# A nanobody against a pyrin domain-containing protein

The target, a pyrin domain-containing protein from Cyprinoidei or possibly one domain of it: MGIFSLILLVNSLKELLEAELKEFQWHLQKDHECISKSDMEKQNRVKTVDKIMACFRPEEAVKITVDILRKMNQNNLAEQLENKHKKGNV

The starting binder, a nanobody (VHH) of 124 residues: EVQLVESGGRLVRTGGSLRLSCAASGFIDSILVIGWFRQAPGKEREVVAAIRASDGTIWHADFVKGRFTISRDNAKNTVYLQMNSLKPEDTAVYYCAALAVVLIGGDDEFKNYWGQGTQVTVSS

Predicted complex (target, then binder):
Amino acid sequence: MGIFSLILLVNSLKELLEAELKEFQWHLQKDHECISKSDMEKQNRVKTVDKIMACFRPEEAVKITVDILRKMNQNNLAEQLENKHKKGNV
Amino acid sequence: EVQLVESGGRLVRTGGSLRLSCAASGFIDSILVIGWFRQAPGKEREVVAAIRASDGTIWHADFVKGRFTISRDNAKNTVYLQMNSLKPEDTAVYYCAALAVVLIGGDDEFKNYWGQGTQVTVSS
Repeated sequence: MGIFSLILLVNSLKELLEAELKEFQWHLQKDHECISKSDMEKQNRVKTVDKIMACFRPEEAVKITVDILRKMNQNNLAEQLENKHKKGNV
Repeated sequence: EVQLVESGGRLVRTGGSLRLSCAASGFIDSILVIGWFRQAPGKEREVVAAIRASDGTIWHADFVKGRFTISRDNAKNTVYLQMNSLKPEDTAVYYCAALAVVLIGGDDEFKNYWGQGTQVTVSS
């Protein structure tokens, strides 16, 4: 269902600094039509996760997050998230 | 605040069964997901099973392969882990954990809550 993906997303976004979260949100609204610039304006981690889970299927949400983290050069976080997703472990 | 208290961990024989309980108290309406993790000596903590609070959707890790079943009793605010066909590899400290959304400084924040853990030992 979406429990595993939710846990993975939360864990990843909690590792971002405030400035990094804003960069993440910029890529999110830039790359995906379901999420508008106004959707991400001054939004916290909770609202960001809520919007992602509303817009995408669970497995797709994880892949999108990995892709954005890589665009941000957050390669350790991206690798950790991708590995945990493949292994089914949080 | 949310408090989680596990119970039921003990020594059991290979092939045996055991039921763990996790009593949740405090601001439990804030819980999104509640479930069980385990950690064996020298290994990373791993998720065993979880329940989404909003609709009761259940998830189990592949390594339990139908041997473990998570359930809840909303009247008692208690989550259970039924463990059957136990193997020595199931020896670990089992933790109850919850992911919640709490209001901090006027804004919603994710917060994890952990119980103290309960030891399960499966002997050959």

Numbering runs sequentially along each chain and follows no antibody scheme. All structures and outcomes here come from computation, and none has been measured.

The site is mostly helical and nonpolar. Near the target's N terminus, I3 meets binder V33 in CDR1 and R52, T57 and W59 in CDR2, and W59 also reaches target F4. The binder's CDR3 spans target V10 and a second stretch containing N44, V46 and V49. At the target's C terminus, V90 rests against binder framework residue V47.

Each variant carries one binder edit and is compared with the working design, the best sequence up to that point.

## N112Q

The predicted interaction with the target suffers severely in the N112Q variant. N112, in CDR3, only grazes target K14, yet with glutamine the binder has no reliable placement. The edit keeps the amide and adds a methylene, so reach may matter here, although so faint a contact does not explain so large a loss.

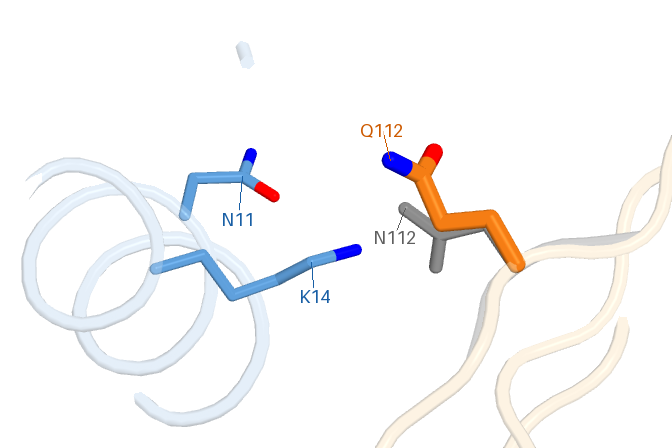
N112Q laid onto the earlier design's pose, with the old side chain gray, the new one orange, and target N11 and K14 blue. Only one of the repeated predictions is pictured each time, with dashes for its possible hydrogen bonds; only those that persist from model to model count as bonds in the text.

## F110T

Consider F110T, which is predicted to worsen binding greatly. The ring of F110 in CDR3 lies against target V10, V46 and V49, joining two helical stretches of the site. Threonine is smaller and partly polar, and probably cannot span these valines. No dependable complex emerges.

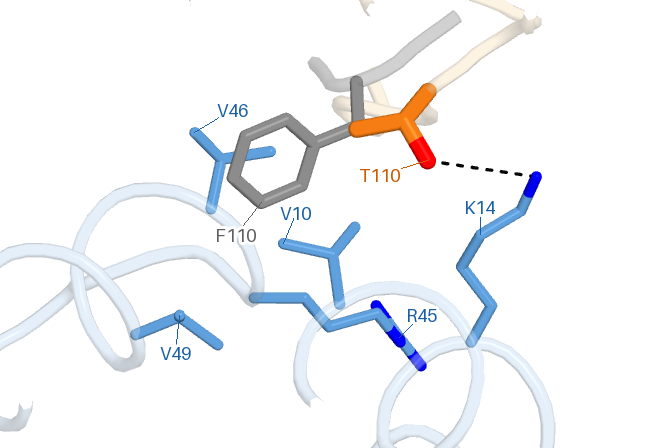
F110T with target V10, K14, R45, V46 and V49.

## F110W

F110W, when placed in the working design, shifts computed binding sharply for the worse. Tryptophan remains aromatic, but the fit against the target valines gives way to an uncertain placement. Taken with the threonine result, this suggests a space that suits a phenyl ring in both size and shape.

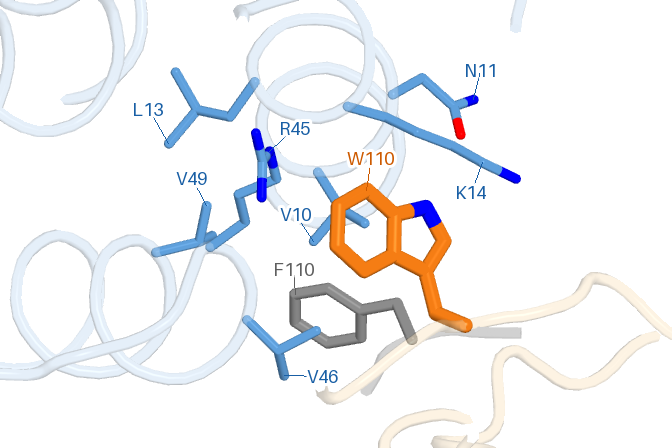
F110W amid target residues including V10, K14, V46 and V49.

## V101L

Judged against the working design, V101L confers much weaker predicted binding. V101 in CDR3 rests on target V46, whereas the leucine variant cannot be positioned with confidence. Both side chains are hydrophobic, so the likely difficulty is leucine's extra length or different branching.

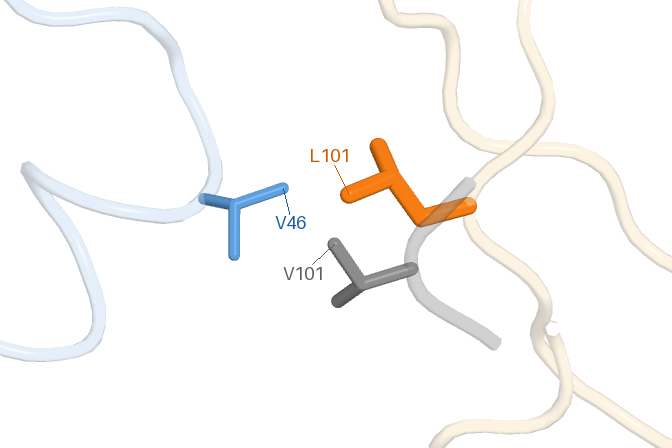
V101L beside target V46.

## D108V

With D108V, modelled binding suffers heavily. D108 in CDR3 lies against target V46 and makes a backbone hydrogen bond to target N44. Valine might seem a natural partner for V46, but the variant finds no convincing docking arrangement. Its branched side chain may disturb the loop conformation, or the lost charge may matter.

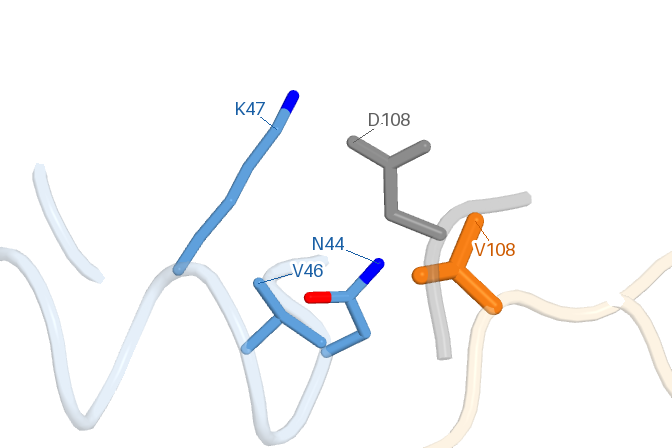
D108V with target N44, V46 and K47.

## T57I

The T57I variant is expected to bind about as well as the working design. T57 in CDR2 sits against target I3, which isoleucine only brushes. Elsewhere, binder D108 gains a salt bridge to target K47. These changes bring no net advantage, and the edit is not kept.

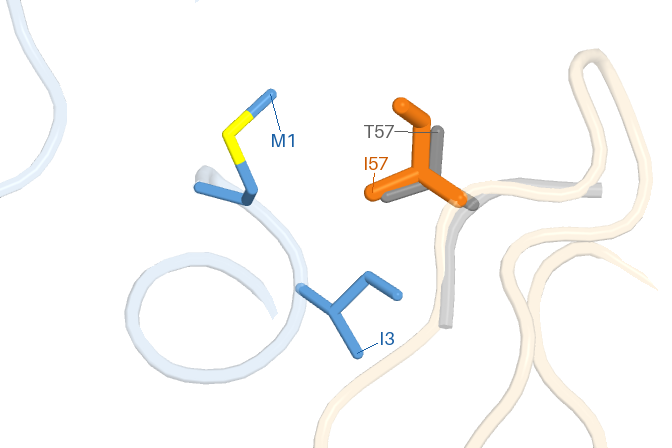
T57I with target M1 and I3.

## E109L

The modelled interaction between the target and the E109L variant deteriorates greatly. E109 in CDR3 has only marginal contact with target V46, yet leucine leaves the complex poorly defined. That contact cannot account for the loss, and the position may need a polar or acidic group. The starting sequence remains the working design.

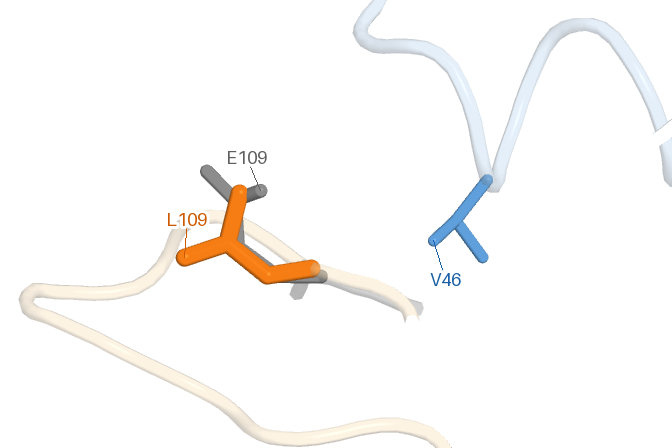
E109L laid onto the earlier design's pose, beside target V46.

## L99I

Consider L99I, which improves predicted binding. Leucine at this CDR3 position contacts target V10, while isoleucine reaches both I7 and V10. The surrounding interface also adjusts: binder V33 moves from target I3 to I7, binder L32 meets target L6, and binder F110 adds target K14.

Moving the side-chain branch closer to the backbone appears to seat the binder more fully along the helix, with no added bulk. L99I enters the working design.

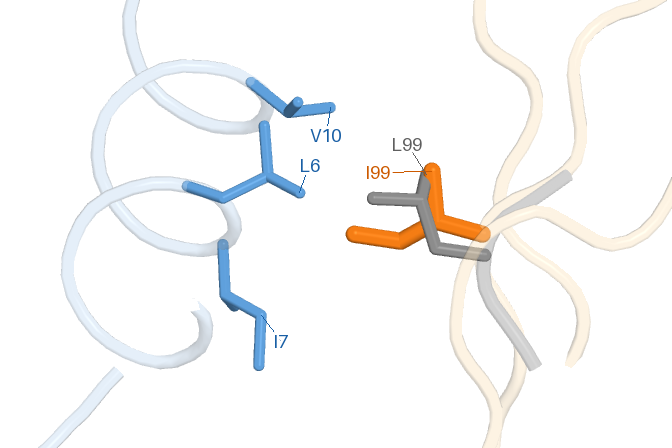
L99I with target L6, I7 and V10.

## E109D

E109D, placed in the working design, shifts computed binding favorably. Where glutamate merely skims target V46, aspartate forms a salt bridge with target R45. The charge is the same, so the shorter side chain probably presents it in a better position. A preference for an acid would also fit the loss with leucine. E109D is carried forward alongside L99I.

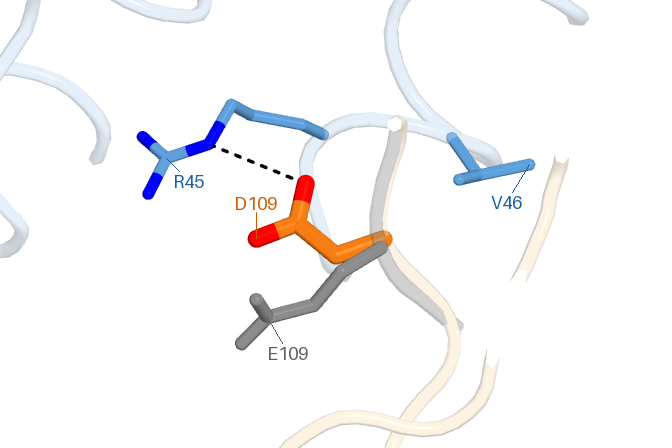
E109D with target R45 and V46.

## W59F

Judged against the working design, W59F confers little change in predicted binding. Phenylalanine preserves this CDR2 position's contacts with target I3 and F4, although binder V47 loses a contact with F4. The larger indole ring seems dispensable, but with nothing gained, W59 stays.

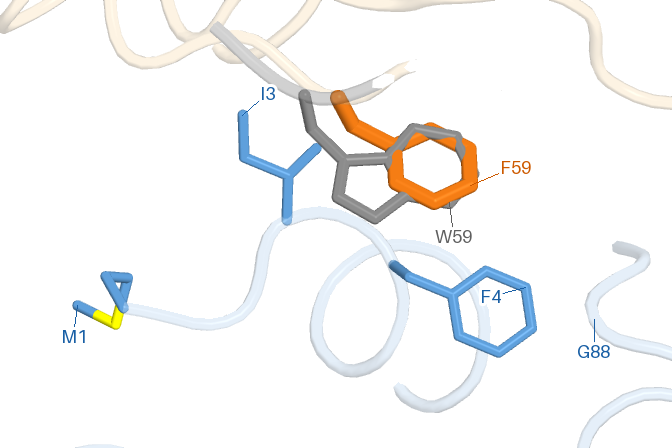
W59F with target M1, I3, F4 and G88.

## W59M

With W59M, modelled binding improves. Methionine touches target I3 and F4, as both aromatic residues do, and the binder's framework R45 gains a backbone hydrogen bond to target N89. A flexible nonpolar chain may fit this patch in a way that lets the framework settle against the target's tail. W59M joins the working design.

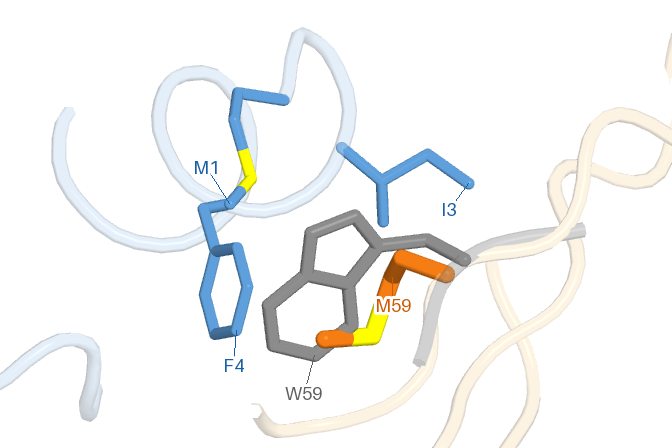
W59M with target M1, I3 and F4.

## I51V

The I51V variant is predicted to bind much as the working design does. Isoleucine and valine at this CDR2 position both make only glancing contact with target I3, so the deleted carbon probably contributes little to the interface. I51 is retained.

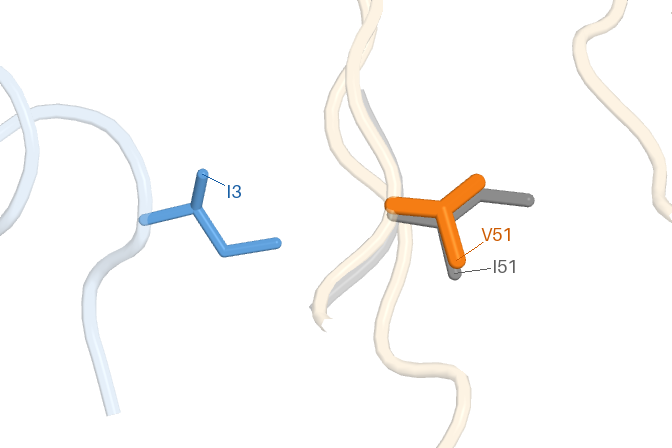
I51V near target I3.

## T57S

The computed interaction between the target and the T57S variant is essentially unaffected. Serine lacks threonine's methyl group and loosens the contact with target I3. Isoleucine also loosens it at no evident cost, which suggests that this contact is a minor one. T57 is retained.

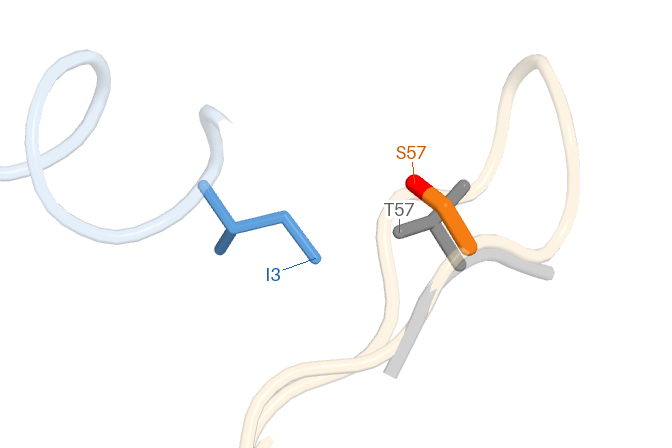
T57S near target I3.

## F110R

Consider F110R, which greatly worsens predicted binding. In the working design, F110 contacts target V10, K14, R45, V46 and V49, but with arginine no trustworthy arrangement is found. The edit would bring a positive charge among nonpolar valines and close to two basic residues. Poor solvation, repulsion and altered shape may all contribute, and phenylalanine stays.

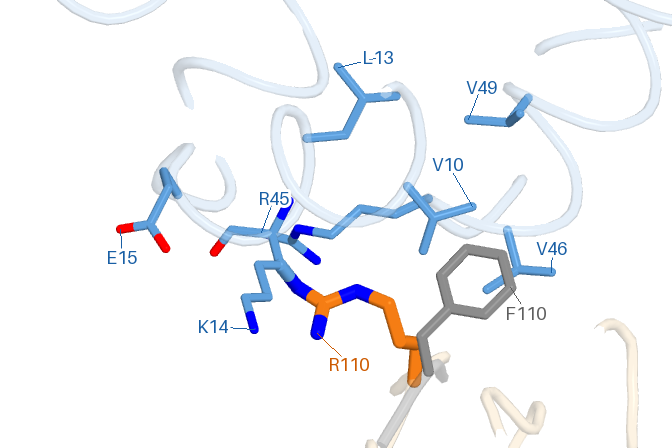
F110R amid target residues including V10, K14, R45, V46 and V49.

## D107T

D107T, placed in the working design, leaves modelled binding about where it was. D107 in CDR3 both leans on target N44 and hydrogen-bonds to it, while threonine keeps only the hydrogen bond. A neutral polar residue therefore appears sufficient, but the edit is not adopted.

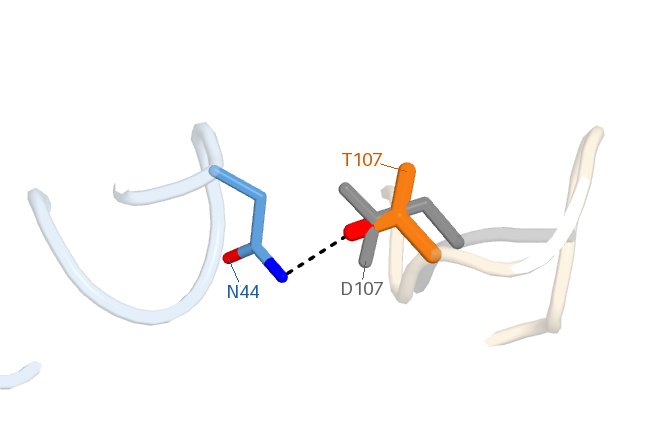
D107T beside target N44.

## A50L

Judged against the working design, A50L confers diminished predicted binding. A50 in CDR2 scarcely reaches target I3. Leucine contacts both I3 and I7, and binder V33 regains I3, but binder L32 loses target L6 and binder M59 loses I3. The larger side chain seems to make its contacts at the expense of its neighbors, and the edit is set aside.

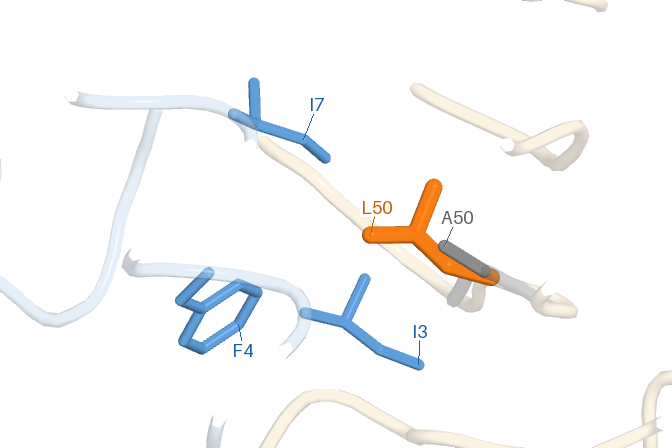
A50L with target I3, F4 and I7.

## The design with W59M, L99I and E109D

The best design overall carries these three edits and is predicted to bind far better than the start, with a confidently modelled interface.

Its sequence: EVQLVESGGRLVRTGGSLRLSCAASGFIDSILVIGWFRQAPGKEREVVAAIRASDGTIMHADFVKGRFTISRDNAKNTVYLQMNSLKPEDTAVYYCAAIAVVLIGGDDDFKNYWGQGTQVTVSS

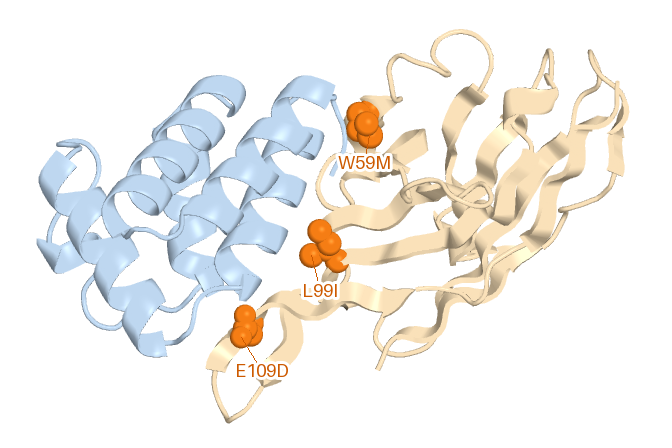
The whole final complex, with the target pale blue, the binder pale orange, and the side chains that differ from the start as orange spheres.

## What the target wants from a binder

The predictions favor a closely fitted hydrophobic center in CDR3. Binder F110 spans target V10, V46 and V49, binder V101 rests on V46, and binder I99 covers target I7 and V10. Shape appears to count as much as hydrophobicity, since leucine does less well at both 99 and 101.

Around this center, they favor short polar side chains. Binder D109 pairs with target R45, binder D108 lies against target V46, and binder N112 hydrogen-bonds to target N11 in the final model. Either aspartate or threonine at binder position 107 supplies a hydrogen bond to target N44.

Over target I3 and F4, they favor methionine at binder position 59 above either ring tried, with a small residue at 50. Binder L32 and V33 cover target L6 and I7, while the framework holds target N89 and V90. Binder positions 51 and 57 tolerate the replacements tested.

The predictions argue against resizing or charging F110, lengthening V101 or N112, replacing the acids at 108 and 109 with hydrophobic residues, and crowding the helix from position 50.